Client: The target is a bacterial stress protein: MVEHLVILKFKPGTTSEQLETFLESAWGLRDKIEGIVDLSAGANYTERSQGFTHGVCVRFTDKAALDHYLPHPAHVEVVENCIKPIVDDIIVIDYEF
The starting nanobody is: QVQLVESGGGLVQPGGSLRLSCAASGSVGSIHRMGWYRQAPGEQRESVASMSYYGETKYADSVKGRFTISRDNAKNTVALQMNSLKPEDTAVYYCHARLLIYDSLDDYWGQGTQVTVSS

This is the structural model for those sequences.
């Protein structure tokens, strides 16, 4: 299996509506893309994140499923419409288990 | 997969002006942020100015009011108009681009262009 971990920092002035849209759209990917074993997304509730406020965790069956997910039109739509306008920084970790 | 090419550096007298330009080429989507860093001999590379795809600008305090960044998203170019140049502005200036490739931010750097401010 592959774990795809994404943490995000957003620009000052990002609205609650923009963040809700981002989270709803990220959760919606679960039903739109083959090879996803599980998906979660949420707002950080602790103070240890160095300004990163949100996370997305996507579990895939294998590396090929991750490679299919990245360019998938549904994922690209979320990135272009919901992330790119408001993102300040992203850290990504991918690992096999 | 992305190449950044700088131009416009050179030798100029104190109080003079230069315009740096940078073009991004290769297979790119939208470039999230473009800008300029500089490094003087014996110093760390520092941010000078940058502009997001949507026009948000950031400037180092040392250059505010003297430098102006501009960007052409259709041509994937960024320019830095440098006015009222001081000897302290002498450095190698590097073009920088941050690309959002799917859900990852990747950084690309140019080779650098020398700016020398001396009498």
């Amino acid at each position: 299996m592959v774990e795809h971990l994404v943490i995000l920092k957003f620009k000052p002035g990002t609205t609650s509506e923009q963040l809700e849209t981002f989270l709803e759209s990220a959760w919606g990917l679960r039903d739109k893309i083959e090879g996803i074993v599980d998906l979660s997304a949420g707002a950080n509730y602790t103070e240890r994140s160095q300004g990163f406020t949100h996370g997305v965790c996507v579990r895939f069956t294998d590396k090929a499923a991750l490679d299919h997910y990245l360019p998938h039109p549904a994922h690209v739509e979320v990135v272009e419409n919901c992330i790119k306008p408001i993102v300040d920084d992203i850290i990504v970790i991918d690992y096999e288990f | 997969q992305v190449q950044l090419v700088e131009s416009g550096g050179g030798l100029v007298q104190p109080g003079g002006s230069l315009r740096l330009s940078c073009a991004a080429s290769g297979s790119v989507g939208s470039i999230h942020r473009m800008g300029w860093y500089r490094q003087a001999p014996g110093e760390q590379r520092e941010s000078v100015a940058s502009m997001s795809y949507y026009g948000e600008t950031k400037y180092a305090d040392s250059v505010k009011g003297r430098f102006t960044i501009s960007r052409d998203n259709a041509k994937n170019t960024v320019a830095l108009q440098m006015n009222s140049l001081k000897p302290e502005d002498t450095a190698v200036y590097y073009c920088h681009a941050r690309l959002l490739i799917y859900d990852s931010l990747d950084d690309y750097w140019g080779q650098g262009t020398q700016v020398t401010v001396s009498s």

Consultant: Every structure and outcome here is computed, with effects on binding inferred from modelled complexes rather than measured.

Client: Numbering each chain sequentially, the first step puts lysine in place of Leu105, a CDR3 residue resting against the target's Asp89 and Ile90.

Consultant: It ranks lower, and no reliable binding position emerges. Despite the nearby aspartate, a positive charge probably suits the surface of Ile90 poorly.

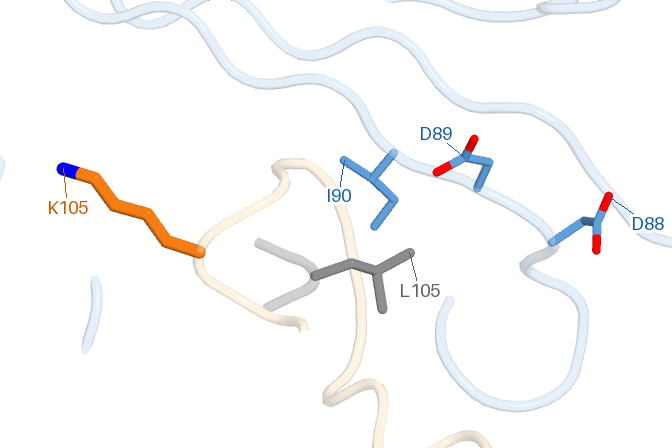
Lysine in place of Leu105, overlaid on the earlier pose near target Asp89 and Ile90, with the old side chain gray, the new orange and target residues blue. Here and below, any dashes link polar atoms that lie close in one sampled model; the discussion ignores those that don't recur across predictions.

Client: What about alanine in place of CDR3's Arg98, which forms a salt bridge with target Asp89?

Consultant: That ranks lower, with the pose uncertain. Alanine cannot pair with an acid, so the bridge likely helps anchor the loop.

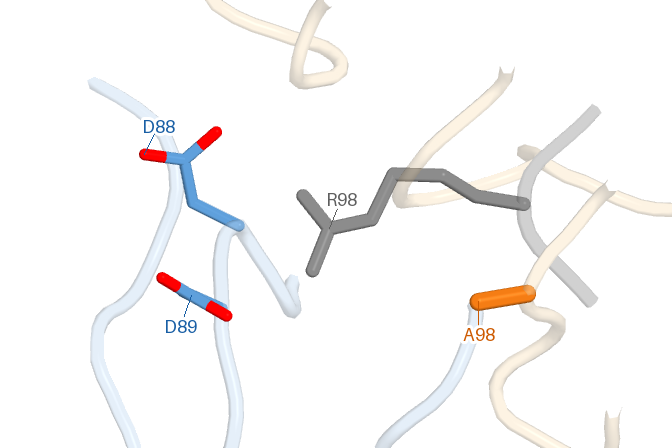
Alanine in place of Arg98, near target Asp88 and Asp89.

Client: Next, aspartate in place of CDR2's Tyr54, which touches target Pro85, and glutamate in place of CDR3's Asp106, which has no lasting contact.

Consultant: The pair ranks far higher and becomes the working design. Asp54 forms a salt bridge with target Lys11, while binder Ser30 gains contacts with target Glu80 and Lys84. Glu106 still holds nothing. The new charge pair is a plausible explanation, but neither swap is tested alone.

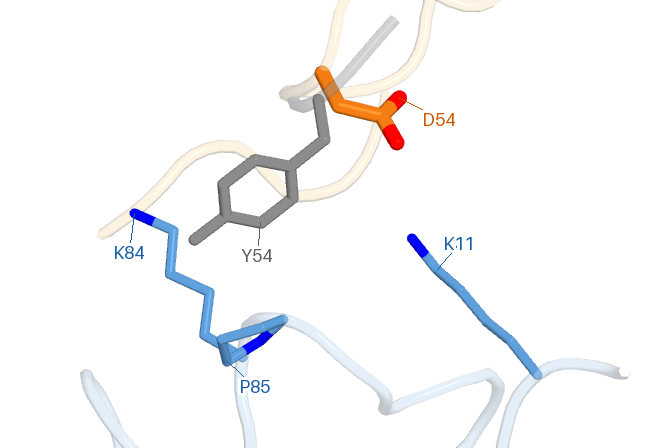
Aspartate in place of Tyr54, near target Lys11, Lys84 and Pro85.

Client: On this background, how does lysine fare in place of Leu105, still against target Asp89 and Ile90?

Consultant: Far lower, again without a dependable pose. The mismatch with that nonpolar patch seems to persist.

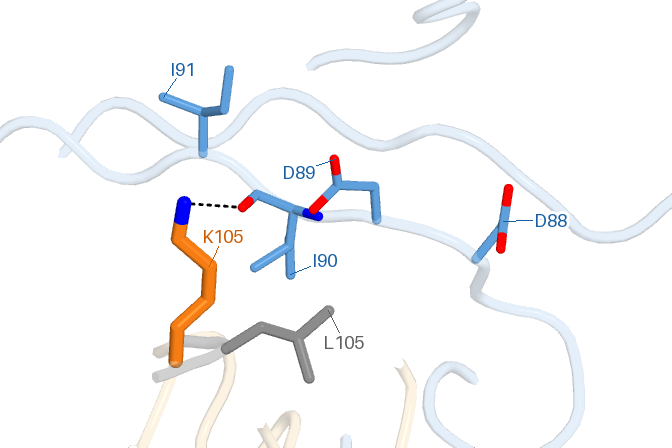
Lysine in place of Leu105, near target Asp89 and Ile90.

Client: Take isoleucine in place of Leu105, plus glutamate in place of CDR3's Asp103, which hydrogen-bonds to target His4 and leans on His75.

Consultant: The ranking holds about level, so the working design stays. Glu103 hydrogen-bonds to both histidines, and Ile105 touches only Ile90. Binder Ser30 loses its contacts, while His32 and Glu56 reach target Lys84 and Lys11, respectively. Both swaps preserve their chemical character, which may explain the tolerance.

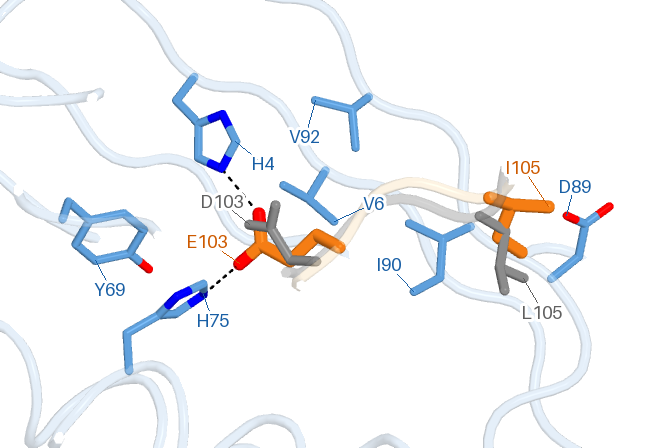
Glutamate in place of Asp103 and isoleucine in place of Leu105, near target His4, His75 and Ile90.

Client: And proline in place of Leu100, the CDR3 residue lying against target Val79 and Lys84?

Consultant: This step ranks far lower. Proline keeps Lys84 but loses Val79, binder Ser30 lets go, and binder Glu56 sits near the similarly charged target Asp88. Proline probably covers too little surface and may distort the loop.

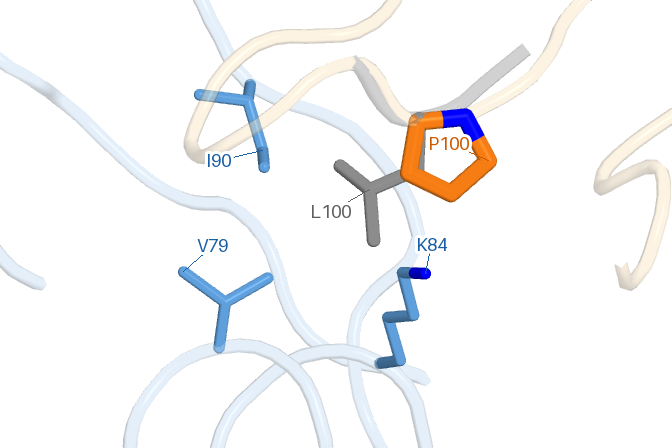
Proline in place of Leu100, near target Val79 and Lys84.

Client: Suppose leucine goes in place of Asp103, beside the target's His4 and His75.

Consultant: The design falls far lower, with no trustworthy pose. Leucine's side chain cannot hydrogen-bond, which these histidines appear to need.

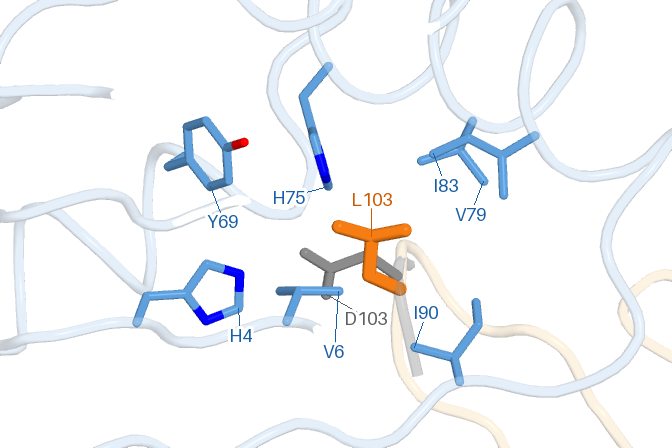
Leucine in place of Asp103, near target His4 and His75.

Client: What of glutamate in place of CDR2's Tyr53, which touches target Lys84 and hydrogen-bonds to Pro85's backbone?

Consultant: It ranks about the same and is not kept. Glu53 makes a salt bridge with Lys84, but binder Ser30 loses some of its contacts, so gains and losses may cancel.

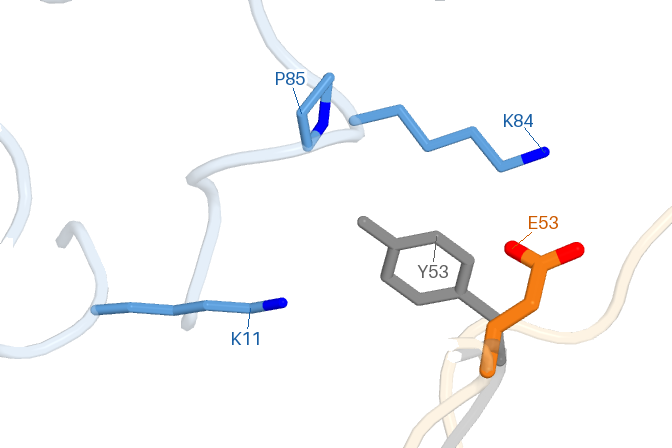
Glutamate in place of Tyr53, near target Lys84 and Pro85.

Client: Now serine in place of CDR3's Tyr102, which covers target Leu70 and Pro71, with glutamine in place of the histidine partner Asp103.

Consultant: Together they rank far lower, and the placement becomes unreliable. An aromatic ring and a negative charge both disappear, and either could be responsible.

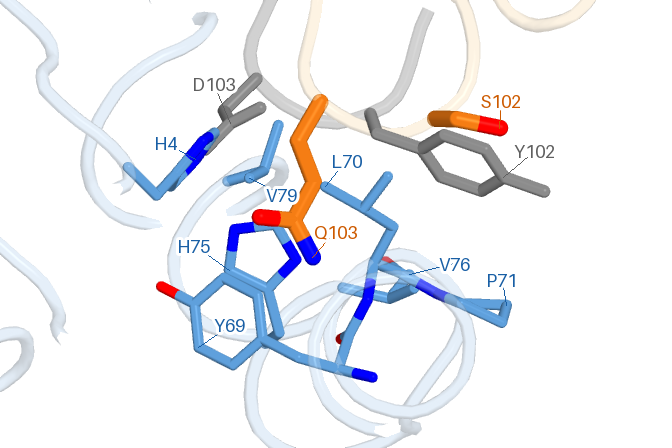
Serine in place of Tyr102 and glutamine in place of Asp103, overlaid on the earlier pose near target His4, Leu70, Pro71 and His75.

Client: How about tryptophan in place of Leu100, by target Val79 and Lys84, with glutamate in place of Asp103, by the histidines?

Consultant: The result ranks lower. Trp100 touches target Ile83, Lys84, Val87 and Ile90 but leaves Val79, while Glu103 keeps both histidines and adds Ile90. Binder Ser30, His32 and Leu105 each lose a contact. The bulky ring may displace its neighbours, though this pair cannot establish that.

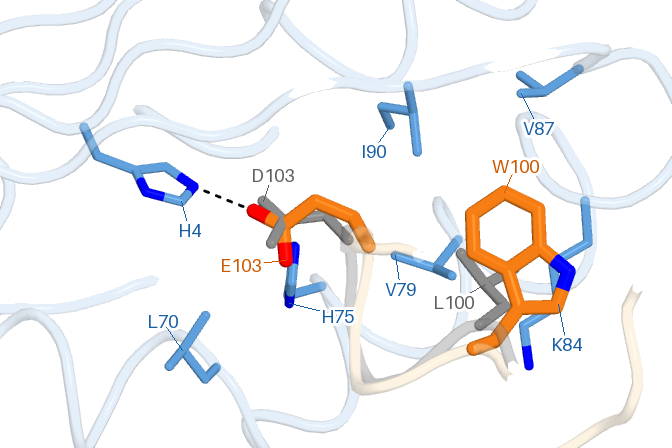
Tryptophan in place of Leu100 and glutamate in place of Asp103, near target His4, His75, Val79 and Lys84.

Client: Then alanine in place of Asp103, at the histidines, and tyrosine in place of Leu105, at target Asp89 and Ile90?

Consultant: Far lower in the ranking. Tyr105 keeps both neighbours, but Ala103 only grazes the target, and binder Ser30 detaches. The missing bond to His4 is a likely cost, although tyrosine may contribute.

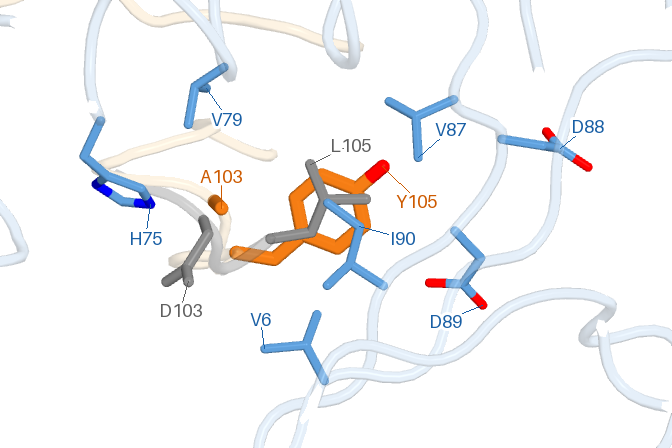
Alanine in place of Asp103 and tyrosine in place of Leu105, near target His75, Asp89 and Ile90.

Client: Consider arginine in place of Tyr53, next to target Lys84 and Pro85.

Consultant: The ranking hardly moves, and the working design stands. Arg53 finds no stable partner and binder Ser30 loses its hold, but binder Lys58 pairs with target Asp88, perhaps compensating.

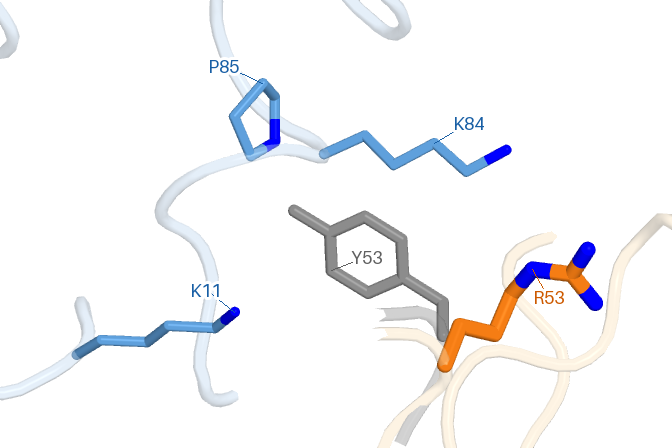
Arginine in place of Tyr53, near target Lys84 and Pro85.

Client: What happens with serine in place of Asp103, the partner of target His4 and His75?

Consultant: It ranks lower. Serine merely brushes the histidines, and new contacts from binder His32 and Tyr102 do not make up for it. A polar group seems insufficient without the acid's reach or charge.

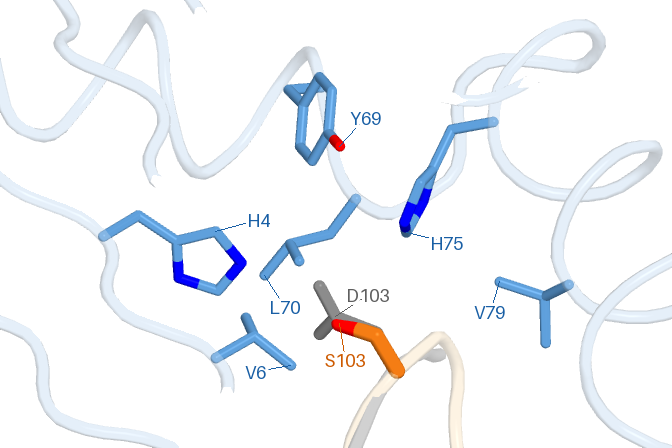
Serine in place of Asp103, near target His4 and His75.

Client: Over in CDR1, take asparagine in place of Ser30, which hydrogen-bonds to target Glu80 and Lys84.

Consultant: This ranks higher and becomes the working design. Asn30 has no persistent contact, and binder His32 leaves target Val87. However, binder Glu56 and Lys58 form salt bridges with target Lys11 and Asp88, respectively. The benefit may be indirect, through a shift that favors CDR2.

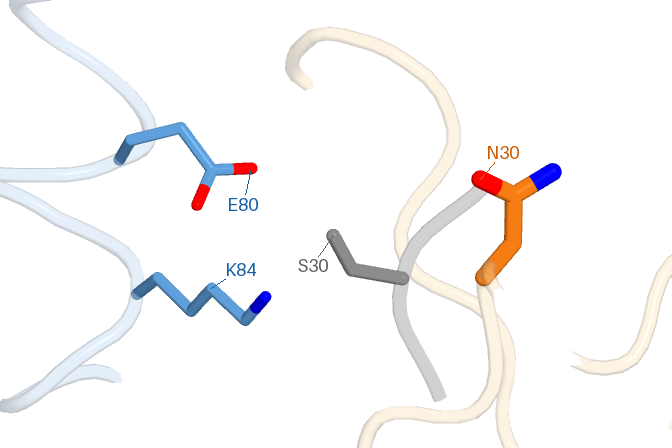
Asparagine in place of Ser30, near target Glu80 and Lys84.

Client: And phenylalanine in place of Tyr53, which now just rests on target Lys84?

Consultant: The two rank about level, so tyrosine stays. The ring still meets Lys84, suggesting the hydroxyl adds little.

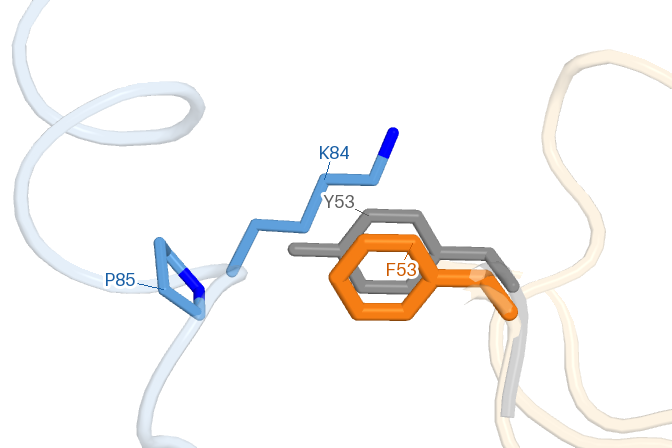
Phenylalanine in place of Tyr53, near target Lys84 and Pro85.

Client: What about glutamine in place of Tyr53, at that same lysine?

Consultant: That one ranks lower. Gln53 scarcely reaches Lys84, and binder Glu56 loses its bridge to target Lys11. The bridge may matter more than the ring, since glutamate and arginine are tolerated here on the earlier background.

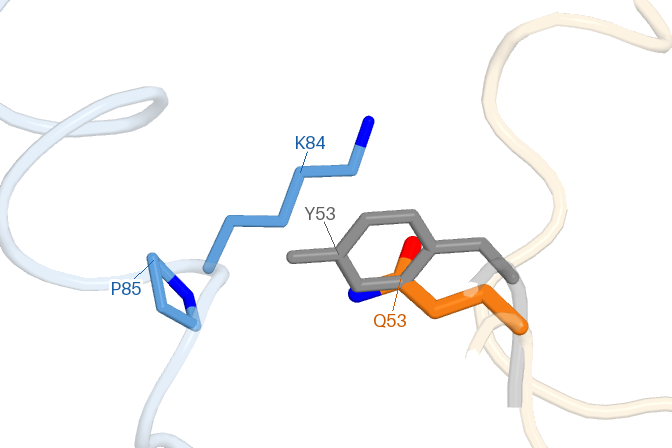
Glutamine in place of Tyr53, near target Lys84 and Pro85.

Client: Next comes arginine in place of CDR2's Lys58, which pairs with target Asp88.

Consultant: Arginine ranks higher and joins the working design. It makes the same salt bridge, so the contacts alone do not explain the gain. Its broad, flat charged group may engage the aspartate better.

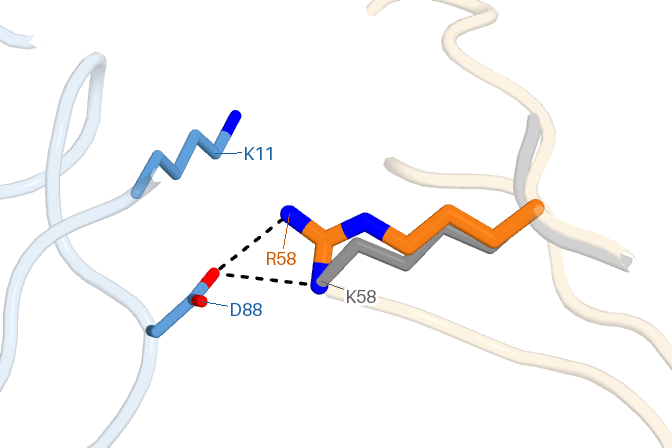
Arginine in place of Lys58, near target Lys11 and Asp88.

Client: How does threonine do in place of Leu105, against target Asp89 and Ile90?

Consultant: It ranks essentially the same and is not adopted. Thr105 touches both residues and hydrogen-bonds to Asp89 and Ile90's backbone, while binder His32 and Arg98 add contacts. The polar bonds may simply offset a smaller nonpolar surface.

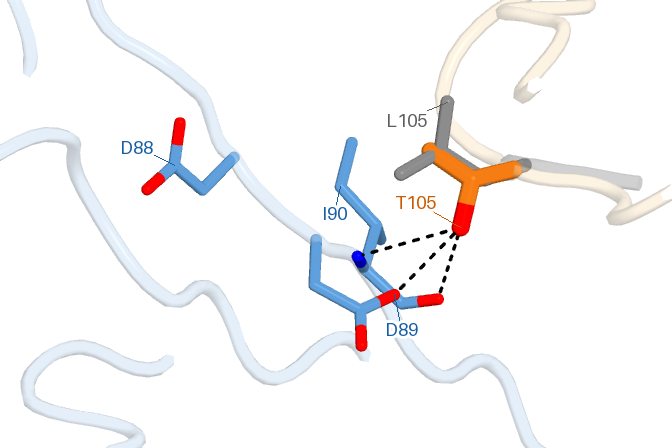
Threonine in place of Leu105, near target Asp89 and Ile90.

Client: Take tyrosine in place of CDR2's Glu56, which pairs with target Lys11, and serine in place of Leu100, on target Val79 and Lys84.

Consultant: The combination ranks far lower. Tyr56 lies against target Pro12, Ser100 only skims Lys84, and binder His32 and Tyr53 lose that lysine. Binder Asp54 takes over Lys11 and Arg33 pairs with target Asp88, without rescuing the design. Lost nonpolar contact plausibly hurts, but the swaps cannot be separated.

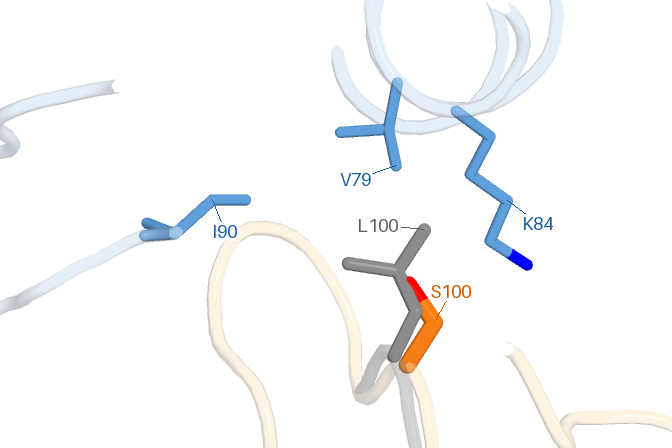
Serine in place of Leu100, near target Val79, Lys84 and Ile90.

Client: Which design comes out best overall?

Consultant: The one carrying Asn30, Asp54, Arg58 and Glu106, which ranks far higher than the start and has a confidently predicted interface: QVQLVESGGGLVQPGGSLRLSCAASGSVGNIHRMGWYRQAPGEQRESVASMSYDGETRYADSVKGRFTISRDNAKNTVALQMNSLKPEDTAVYYCHARLLIYDSLEDYWGQGTQVTVSS

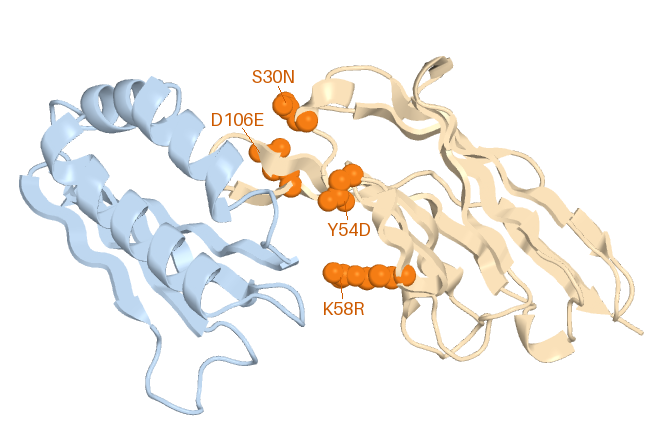
The final complex, with the target pale blue, the binder pale orange and side chains differing from the start as orange spheres.

Client: So what does this target want from a binder?

Consultant: The predictions favor a CDR3 that combines charge pairing with nonpolar cover: Arg98 for target Asp89, leucine at 100 for Val79 and Lys84, and an acid at 103 for His4 and His75. Tyr102 covers target Leu70 and Pro71, though it is never swapped alone. Position 105 accepts leucine or threonine against target Ile90, and isoleucine within a paired swap.

In CDR2, they favor an acid at 54 or 56 facing target Lys11, with Glu56 filling that role in the best design, and arginine at 58 for Asp88. Position 53 is more forgiving, and CDR1 does better with asparagine than serine at 30.

They argue against lysine at 105, proline at 100, glutamine at 53, and removing the charge at 98 or 103. Extra contacts alone do not ensure stronger predicted binding.